Student: The target is an RCK C-terminal domain-containing protein from Actinomycetota.

Target sequence: MADDGDDAHRELRRVVDRLRSMPLTRLGLHAVAARVLAQDLADRGADLAGHQRYVVPDVGDAAVGDQVAVTGRDLLVLTGPGDTQWLAGRLRDFRLDL

Starting minibinder: MTEEDEERIEKLLDEAIAELEKKGKPSNEEIADAAIDLLEKNGFSPFDKGRAVFALIERRYLQ

Predicted structure:
């Protein structure tokens, strides 16, 4: 439990690094799932803050790693250390299917 | 977010990008990380930061 925030930060870094390092051809196989991930992270953060949900824009496959990075970093700020299990699990499930 | 906040964010990001460009040819990923770090350090809310970083990402990837 004391490491839940560190686990979520580590899983986010792993996912983002993987998405950023893939050749574009391989990334295309995962781009839809990565956009769904970024949207899930954005939706969770908006719900936690009582903010209206917004659509993560589709700006091409090459950008998905950056979009996961920003939505994940935003969610870590909004969640704080006490509620990161969902985030860590969501990121781990995504990473294991890459 | 107010127009003043948007202008302040844009100026901060432009300055940070210019500084990175002095040191080499930064990747889009390096620019995105620098923007996220800078806006968090300056205390902008996640939603103001997220919106600004999404706009930057769009500009860098879509030209």
């Amino acid at each position: 439990m004391a490491d839940d925030g560190d686990d979520a930060h580590r899983e986010l870094r792993r996912v983002v690094d993987r998405l950023r390092s893939m050749p574009l051809t391989r990334l295309g196989l995962h781009a839809v799932a990565a956009r769904v991930l970024a949207q899930d992270l954005a939706d969770r953060g908006a719900d936690l803050a009582g903010h209206q949900r917004y659509v993560v824009p589709d700006v091409g496959d090459a950008a998905v790693g950056d979009q996961v990075a920003v939505t994940g970093r935003d969610l870590l700020v909004l969640t704080g250390p006490g509620d990161t299990q969902w985030l860590a699990g969501r990121l781990r499930d995504f990473r294991l299917d890459l | 977010m107010t127009e003043e906040d948007e202008e302040r964010i844009e100026k901060l990001l432009d300055e940070a990008i210019a500084e990175l460009e002095k040191k080499g040819k930064p990747s889009n990923e390096e620019i995105a990380d620098a923007a996220i770090d800078l806006l968090e350090k300056n205390g902008f809310s996640p939603f103001d930061k997220g919106r600004a970083v999404f706009a930057l990402i769009e500009r860098r990837y879509l030209q």

Every structure and outcome here is a computed prediction, with no experiment to confirm it.

If I set E29S aside, would I be missing a better binder?

Tutor: No, it is predicted to bind about the same. The binder's E29, in helix 2, rests against target R20. Serine keeps that contact and hydrogen-bonds to target R20 and D66, but some packing by binder I36 and F47 disappears, perhaps offsetting the gain. The starting design stays.

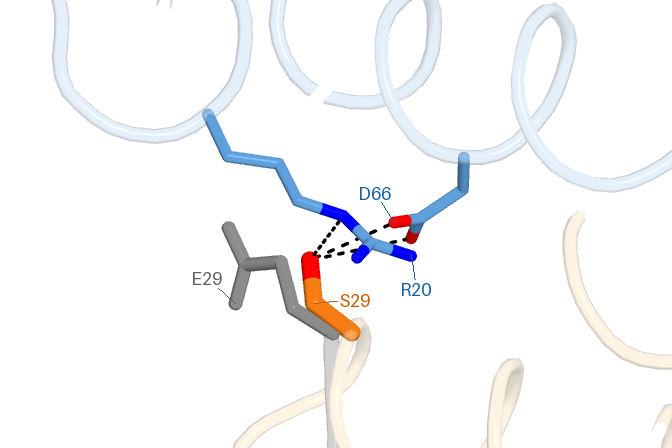
E29S beside target R20 and D66, with the old side chain gray, the new one orange and target residues blue. Here and below, any dashes link polar atoms that lie close in one sampled model; only those that persist from model to model count as bonds in the text.

Student: Is K49A likely to hurt the interaction?

Tutor: No, predicted binding stays about level. K49, in binder helix 3, forms a salt bridge with target D74. Alanine loses it, while the binder's G50 backbone gains a hydrogen bond to D74, which may compensate. The change is not kept.

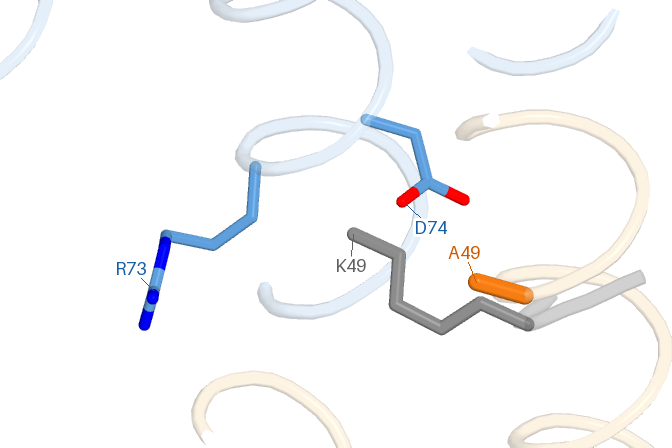
K49A with target R73 and D74.

Student: Would I36G be expected to raise or lower binding?

Tutor: Lower it, and by a lot. I36, in binder helix 2, lies against target A69, V70 and R73. With glycine, the complex can't be modelled reliably. Removing the side chain probably strips away hydrophobic packing, and glycine may also loosen the helix.

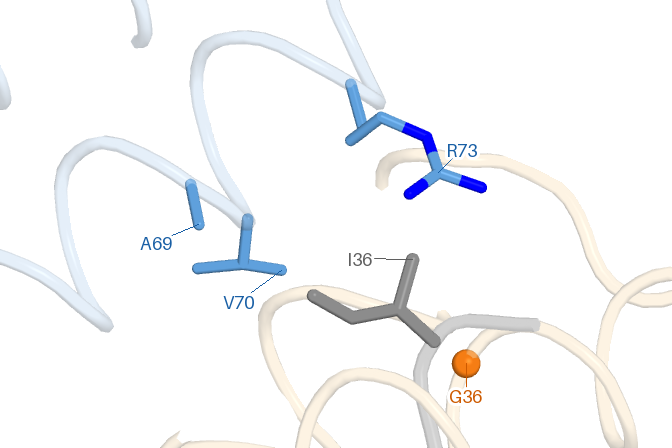
I36G, laid onto the earlier design's pose, with target A69, V70 and R73.

Student: Is the variant with D33I and P46L worse than the best design so far?

Tutor: Yes, it is predicted to be far worse, with no dependable binding arrangement. Binder D33 had a salt bridge with target R20, and binder P46 fitted against target D74, V77 and L78. Isoleucine cannot pair charges, and leucine may not fit proline's space, but either change could be responsible.

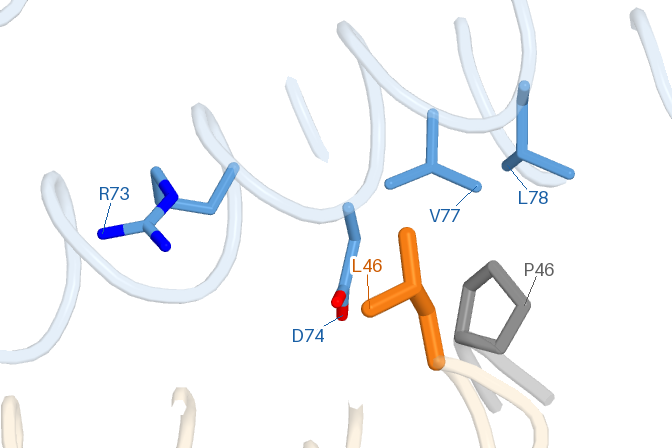
P46L, laid onto the earlier design's pose, with target R73, D74, V77 and L78.

Student: I'm worried E58F might wreck binding. Should I be?

Tutor: Yes, predicted binding falls sharply. E58, in binder helix 3, touches target V59. An aromatic ring might seem a good partner for valine, yet this variant's placement on the target is uncertain, and that earlier contact doesn't explain why.

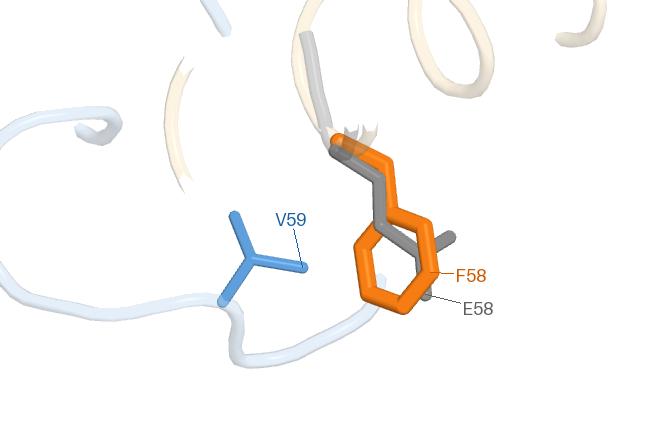
E58F with target V59.

Student: How would you describe the outcome of F54L?

Tutor: Improved binding, as modelled. The binder's F54, in helix 3, sits among target Y54, V56, P57, Q67, V70 and T71. Leucine gives up P57 and T71 but keeps the rest, and binder R51 now reaches target Y54. A smaller hydrophobic side chain may let the helix settle more comfortably. This becomes the best design so far.

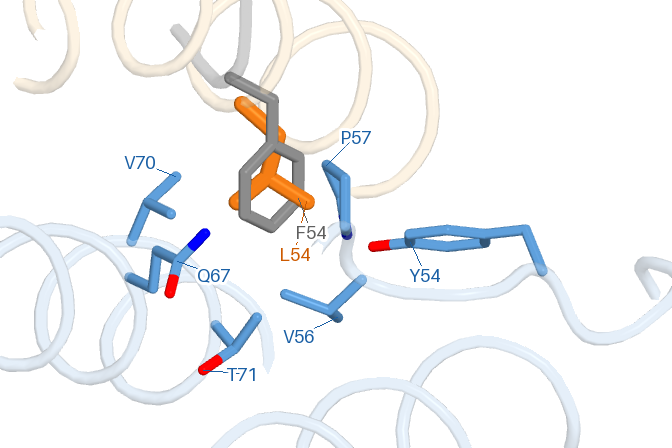
F54L with target Y54, V56, P57, Q67, V70 and T71.

Student: Would skipping A32E with F47S mean missing a better binder?

Tutor: No, predicted binding declines steeply. Binder A32 touched target D66, whereas glutamate finds no lasting partner and may be repelled. Binder F47 lay against target A46, H51 and Y54, and serine offers only a hydrogen bond to H51. Binder D33 also loses its salt bridge to target R20. Either change could drive the decline.

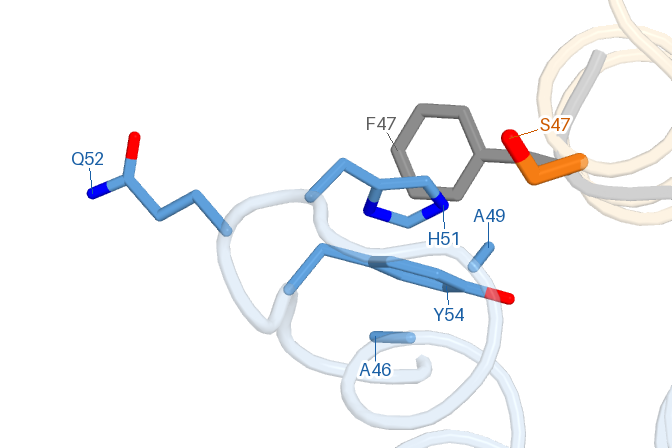
F47S with target A46, A49, H51, Q52 and Y54.

Student: Are L54Q and Y61M together likely to hurt?

Tutor: Yes, badly, according to the prediction. At binder position 54, glutamine hydrogen-bonds to target Q67 and touches P57 and V70, but loses target Y54 and V56. Replacing binder Y61 with methionine removes a hydrogen bond to target D66 and shifts packing toward V59. A polar amide may suit the largely hydrophobic site around position 54 poorly, though this pair cannot establish that.

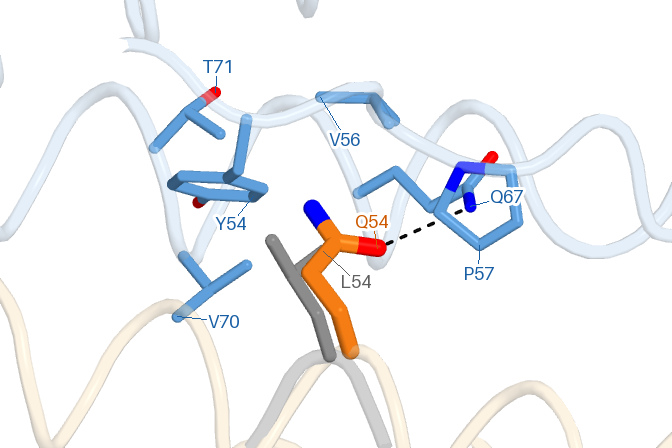
L54Q with target Y54, V56, P57, Q67, V70 and T71.

Student: Should A32V raise or lower binding relative to the best design so far?

Tutor: Neither, most likely. Valine in binder helix 2 touches target D66 just as alanine does. There seems to be room for the extra bulk but nothing new to grip, so alanine stays.

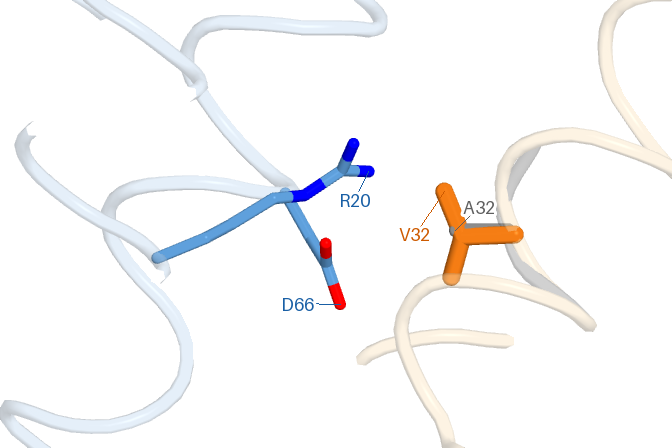
A32V with target R20 and D66.

Student: Does the variant with K49H and Y61H bind worse?

Tutor: Yes, much worse in the prediction. The binder's H49 loses the salt bridge to target D74. Its H61 still touches target A62 and A63 but no longer reaches D66. Since K49A was tolerated earlier, the missing salt bridge alone seems an unlikely explanation, and neither histidine can be singled out.

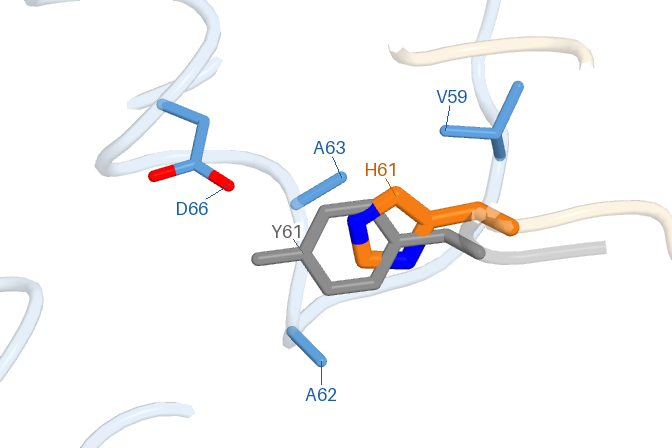
Y61H with target V59, A62, A63 and D66.

Student: Should I worry about E29R with Y61F?

Tutor: Yes, binding is predicted to worsen greatly. Arginine at binder position 29 puts a positive charge beside target R20. Phenylalanine at 61 lies against target V59, A62 and A63 but lacks the hydroxyl that bonded to D66. Charge repulsion is a plausible cause, although the two effects aren't separated.

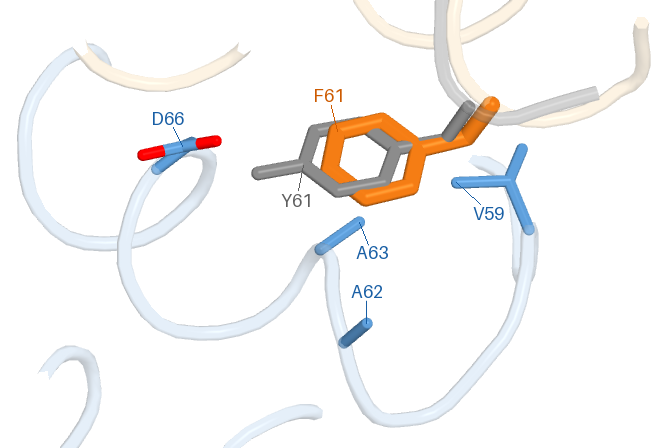
Y61F with target V59, A62, A63 and D66.

Student: What is the outcome of V53A?

Tutor: Severely impaired binding, as computed. V53, in binder helix 3, presses on target V70. Alanine still touches it, but nearby contacts shift: binder I36 leaves target A69, and binder P46 leaves target D74. Valine's two extra methyl groups may fill space needed to seat the helices properly.

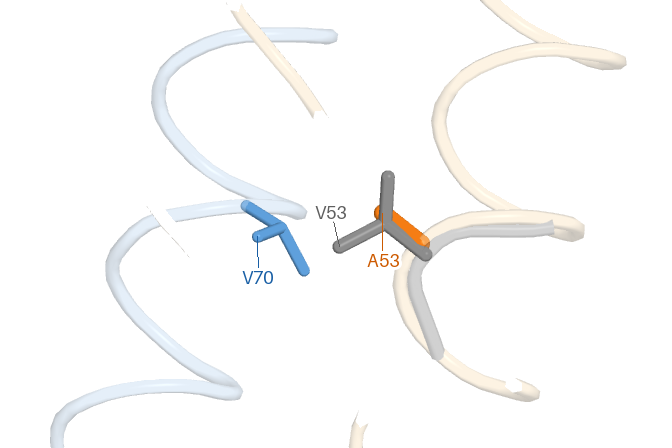
V53A with target V70.

Student: Would I miss anything by dropping E29D with K49Y?

Tutor: No, that variant is expected to bind far more weakly. Binder D29 gains a salt bridge with target R20, while Y49 only grazes target D74, where lysine had paired with it. Binder I36, P46 and I57 also lose some packing. The cause is unresolved, but a new salt bridge evidently doesn't guarantee a better prediction.

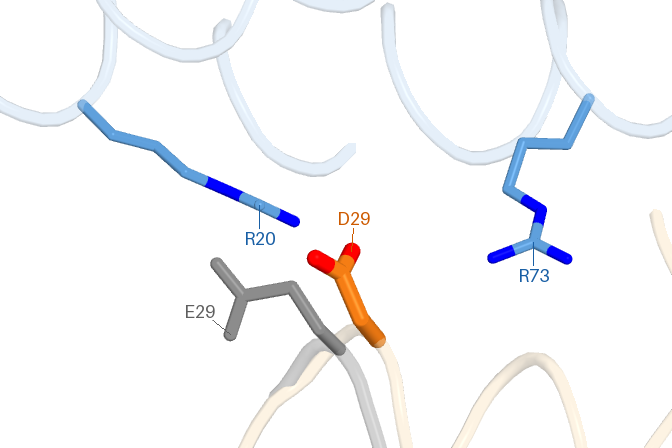
E29D with target R20 and R73, the old binder laid onto the new pose.

Student: Is D37E with E40W likely to harm the interaction?

Tutor: Yes, a large loss is predicted. Both acids in binder helix 2 formed salt bridges with target R73. E37 preserves its bridge, but W40 leans on target V77 instead, and binder K49 loses its bridge to target D74. Tryptophan may disrupt this charged cluster, though the longer side chain at 37 could contribute.

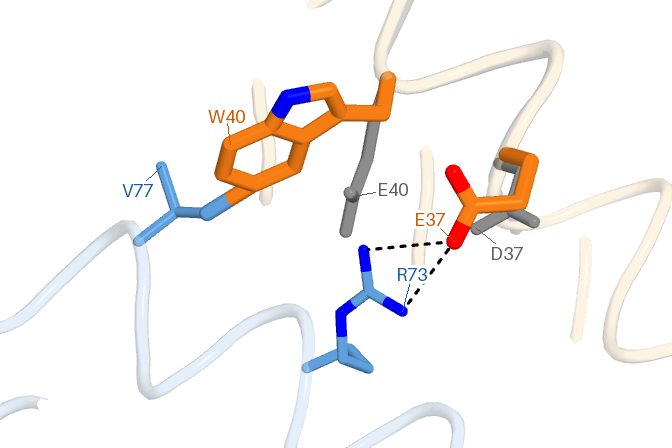
E40W and D37E with target R73 and V77.

Student: Would E29S with F47Y raise or lower binding?

Tutor: Raise it, the prediction says. Binder S29 again hydrogen-bonds to target R20 and D66. Binder Y47 keeps the ring's packing on target A46, H51 and Y54, and adds a hydrogen bond to the target's Q52 backbone. E29S alone made little difference in the starting design, which hints at tyrosine, but F47Y has no variant of its own. Both join F54L in the best design so far.

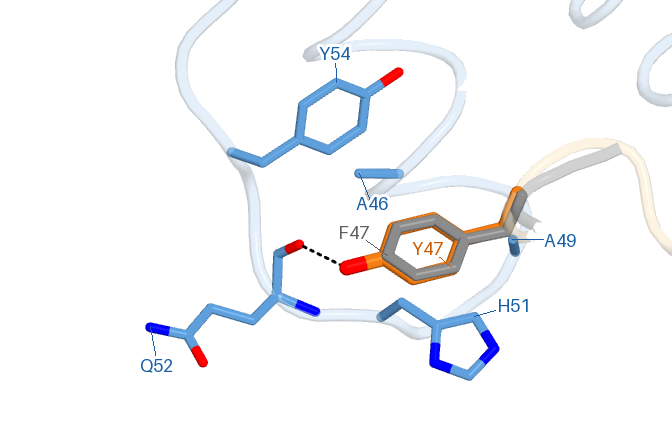
F47Y with target A46, A49, H51, Q52 and Y54.

Student: Is K49A worse when made in this design?

Tutor: No, it is predicted to be about equivalent. The salt bridge to target D74 disappears again, with only small packing shifts elsewhere. That charge pair may contribute little, as is common when water competes for both partners. Lysine stays.

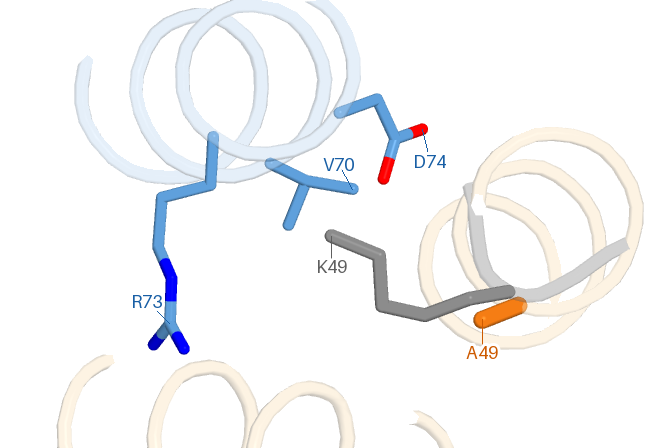
K49A with target V70, R73 and D74.

Student: Should I fear for binding with Y61A?

Tutor: No, it seems to leave predicted binding alone. Binder Y61 lay against target A62, A63 and D66, hydrogen-bonding to D66 and the A62 backbone. Alanine touches only target V59. The contacts don't explain this tolerance, and it cautions against blaming the earlier paired losses on tyrosine's removal alone. The change is not kept.

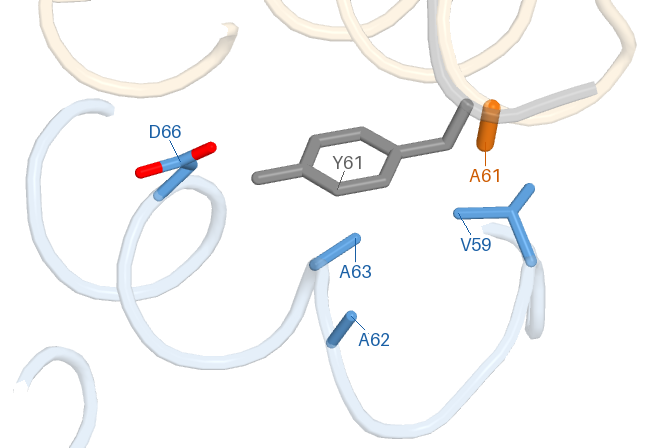
Y61A with target V59, A62, A63 and D66.

Student: Which design is best overall?

Tutor: The one carrying E29S, F47Y and F54L. It is predicted to bind far better than the starting design, and its interface is modelled with confidence.

Final sequence: MTEEDEERIEKLLDEAIAELEKKGKPSNSEIADAAIDLLEKNGFSPYDKGRAVLALIERRYLQ

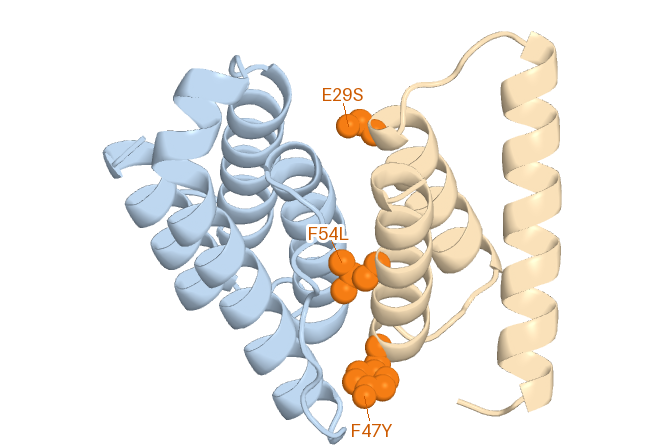
The final complex, with the target pale blue, the binder pale orange and side chains that differ from the start as orange spheres.

Student: What does this target want from a binder?

Tutor: The predictions favor hydrophobic packing around target V70, supplied by binder I36, V53 and L54. Avoid shrinking 36 or 53, and prefer leucine to phenylalanine at 54. Keep binder E58 beside target V59, where phenylalanine fares poorly.

Evidence from paired changes is less certain. It favors tyrosine at binder position 47 against target H51 and Y54, serine at 29 by target R20 and D66, and proline at 46. It also supports keeping the binder's acids, with D33 facing target R20 and D37 and E40 facing target R73. Be wary of positive charge at 29, negative charge at 32, a polar residue at 54 and tryptophan at 40.

Binder position 32 accepts alanine or valine, and 49 and 61 each tolerate alanine, although other replacements there appear only in pairs with much weaker predicted binding.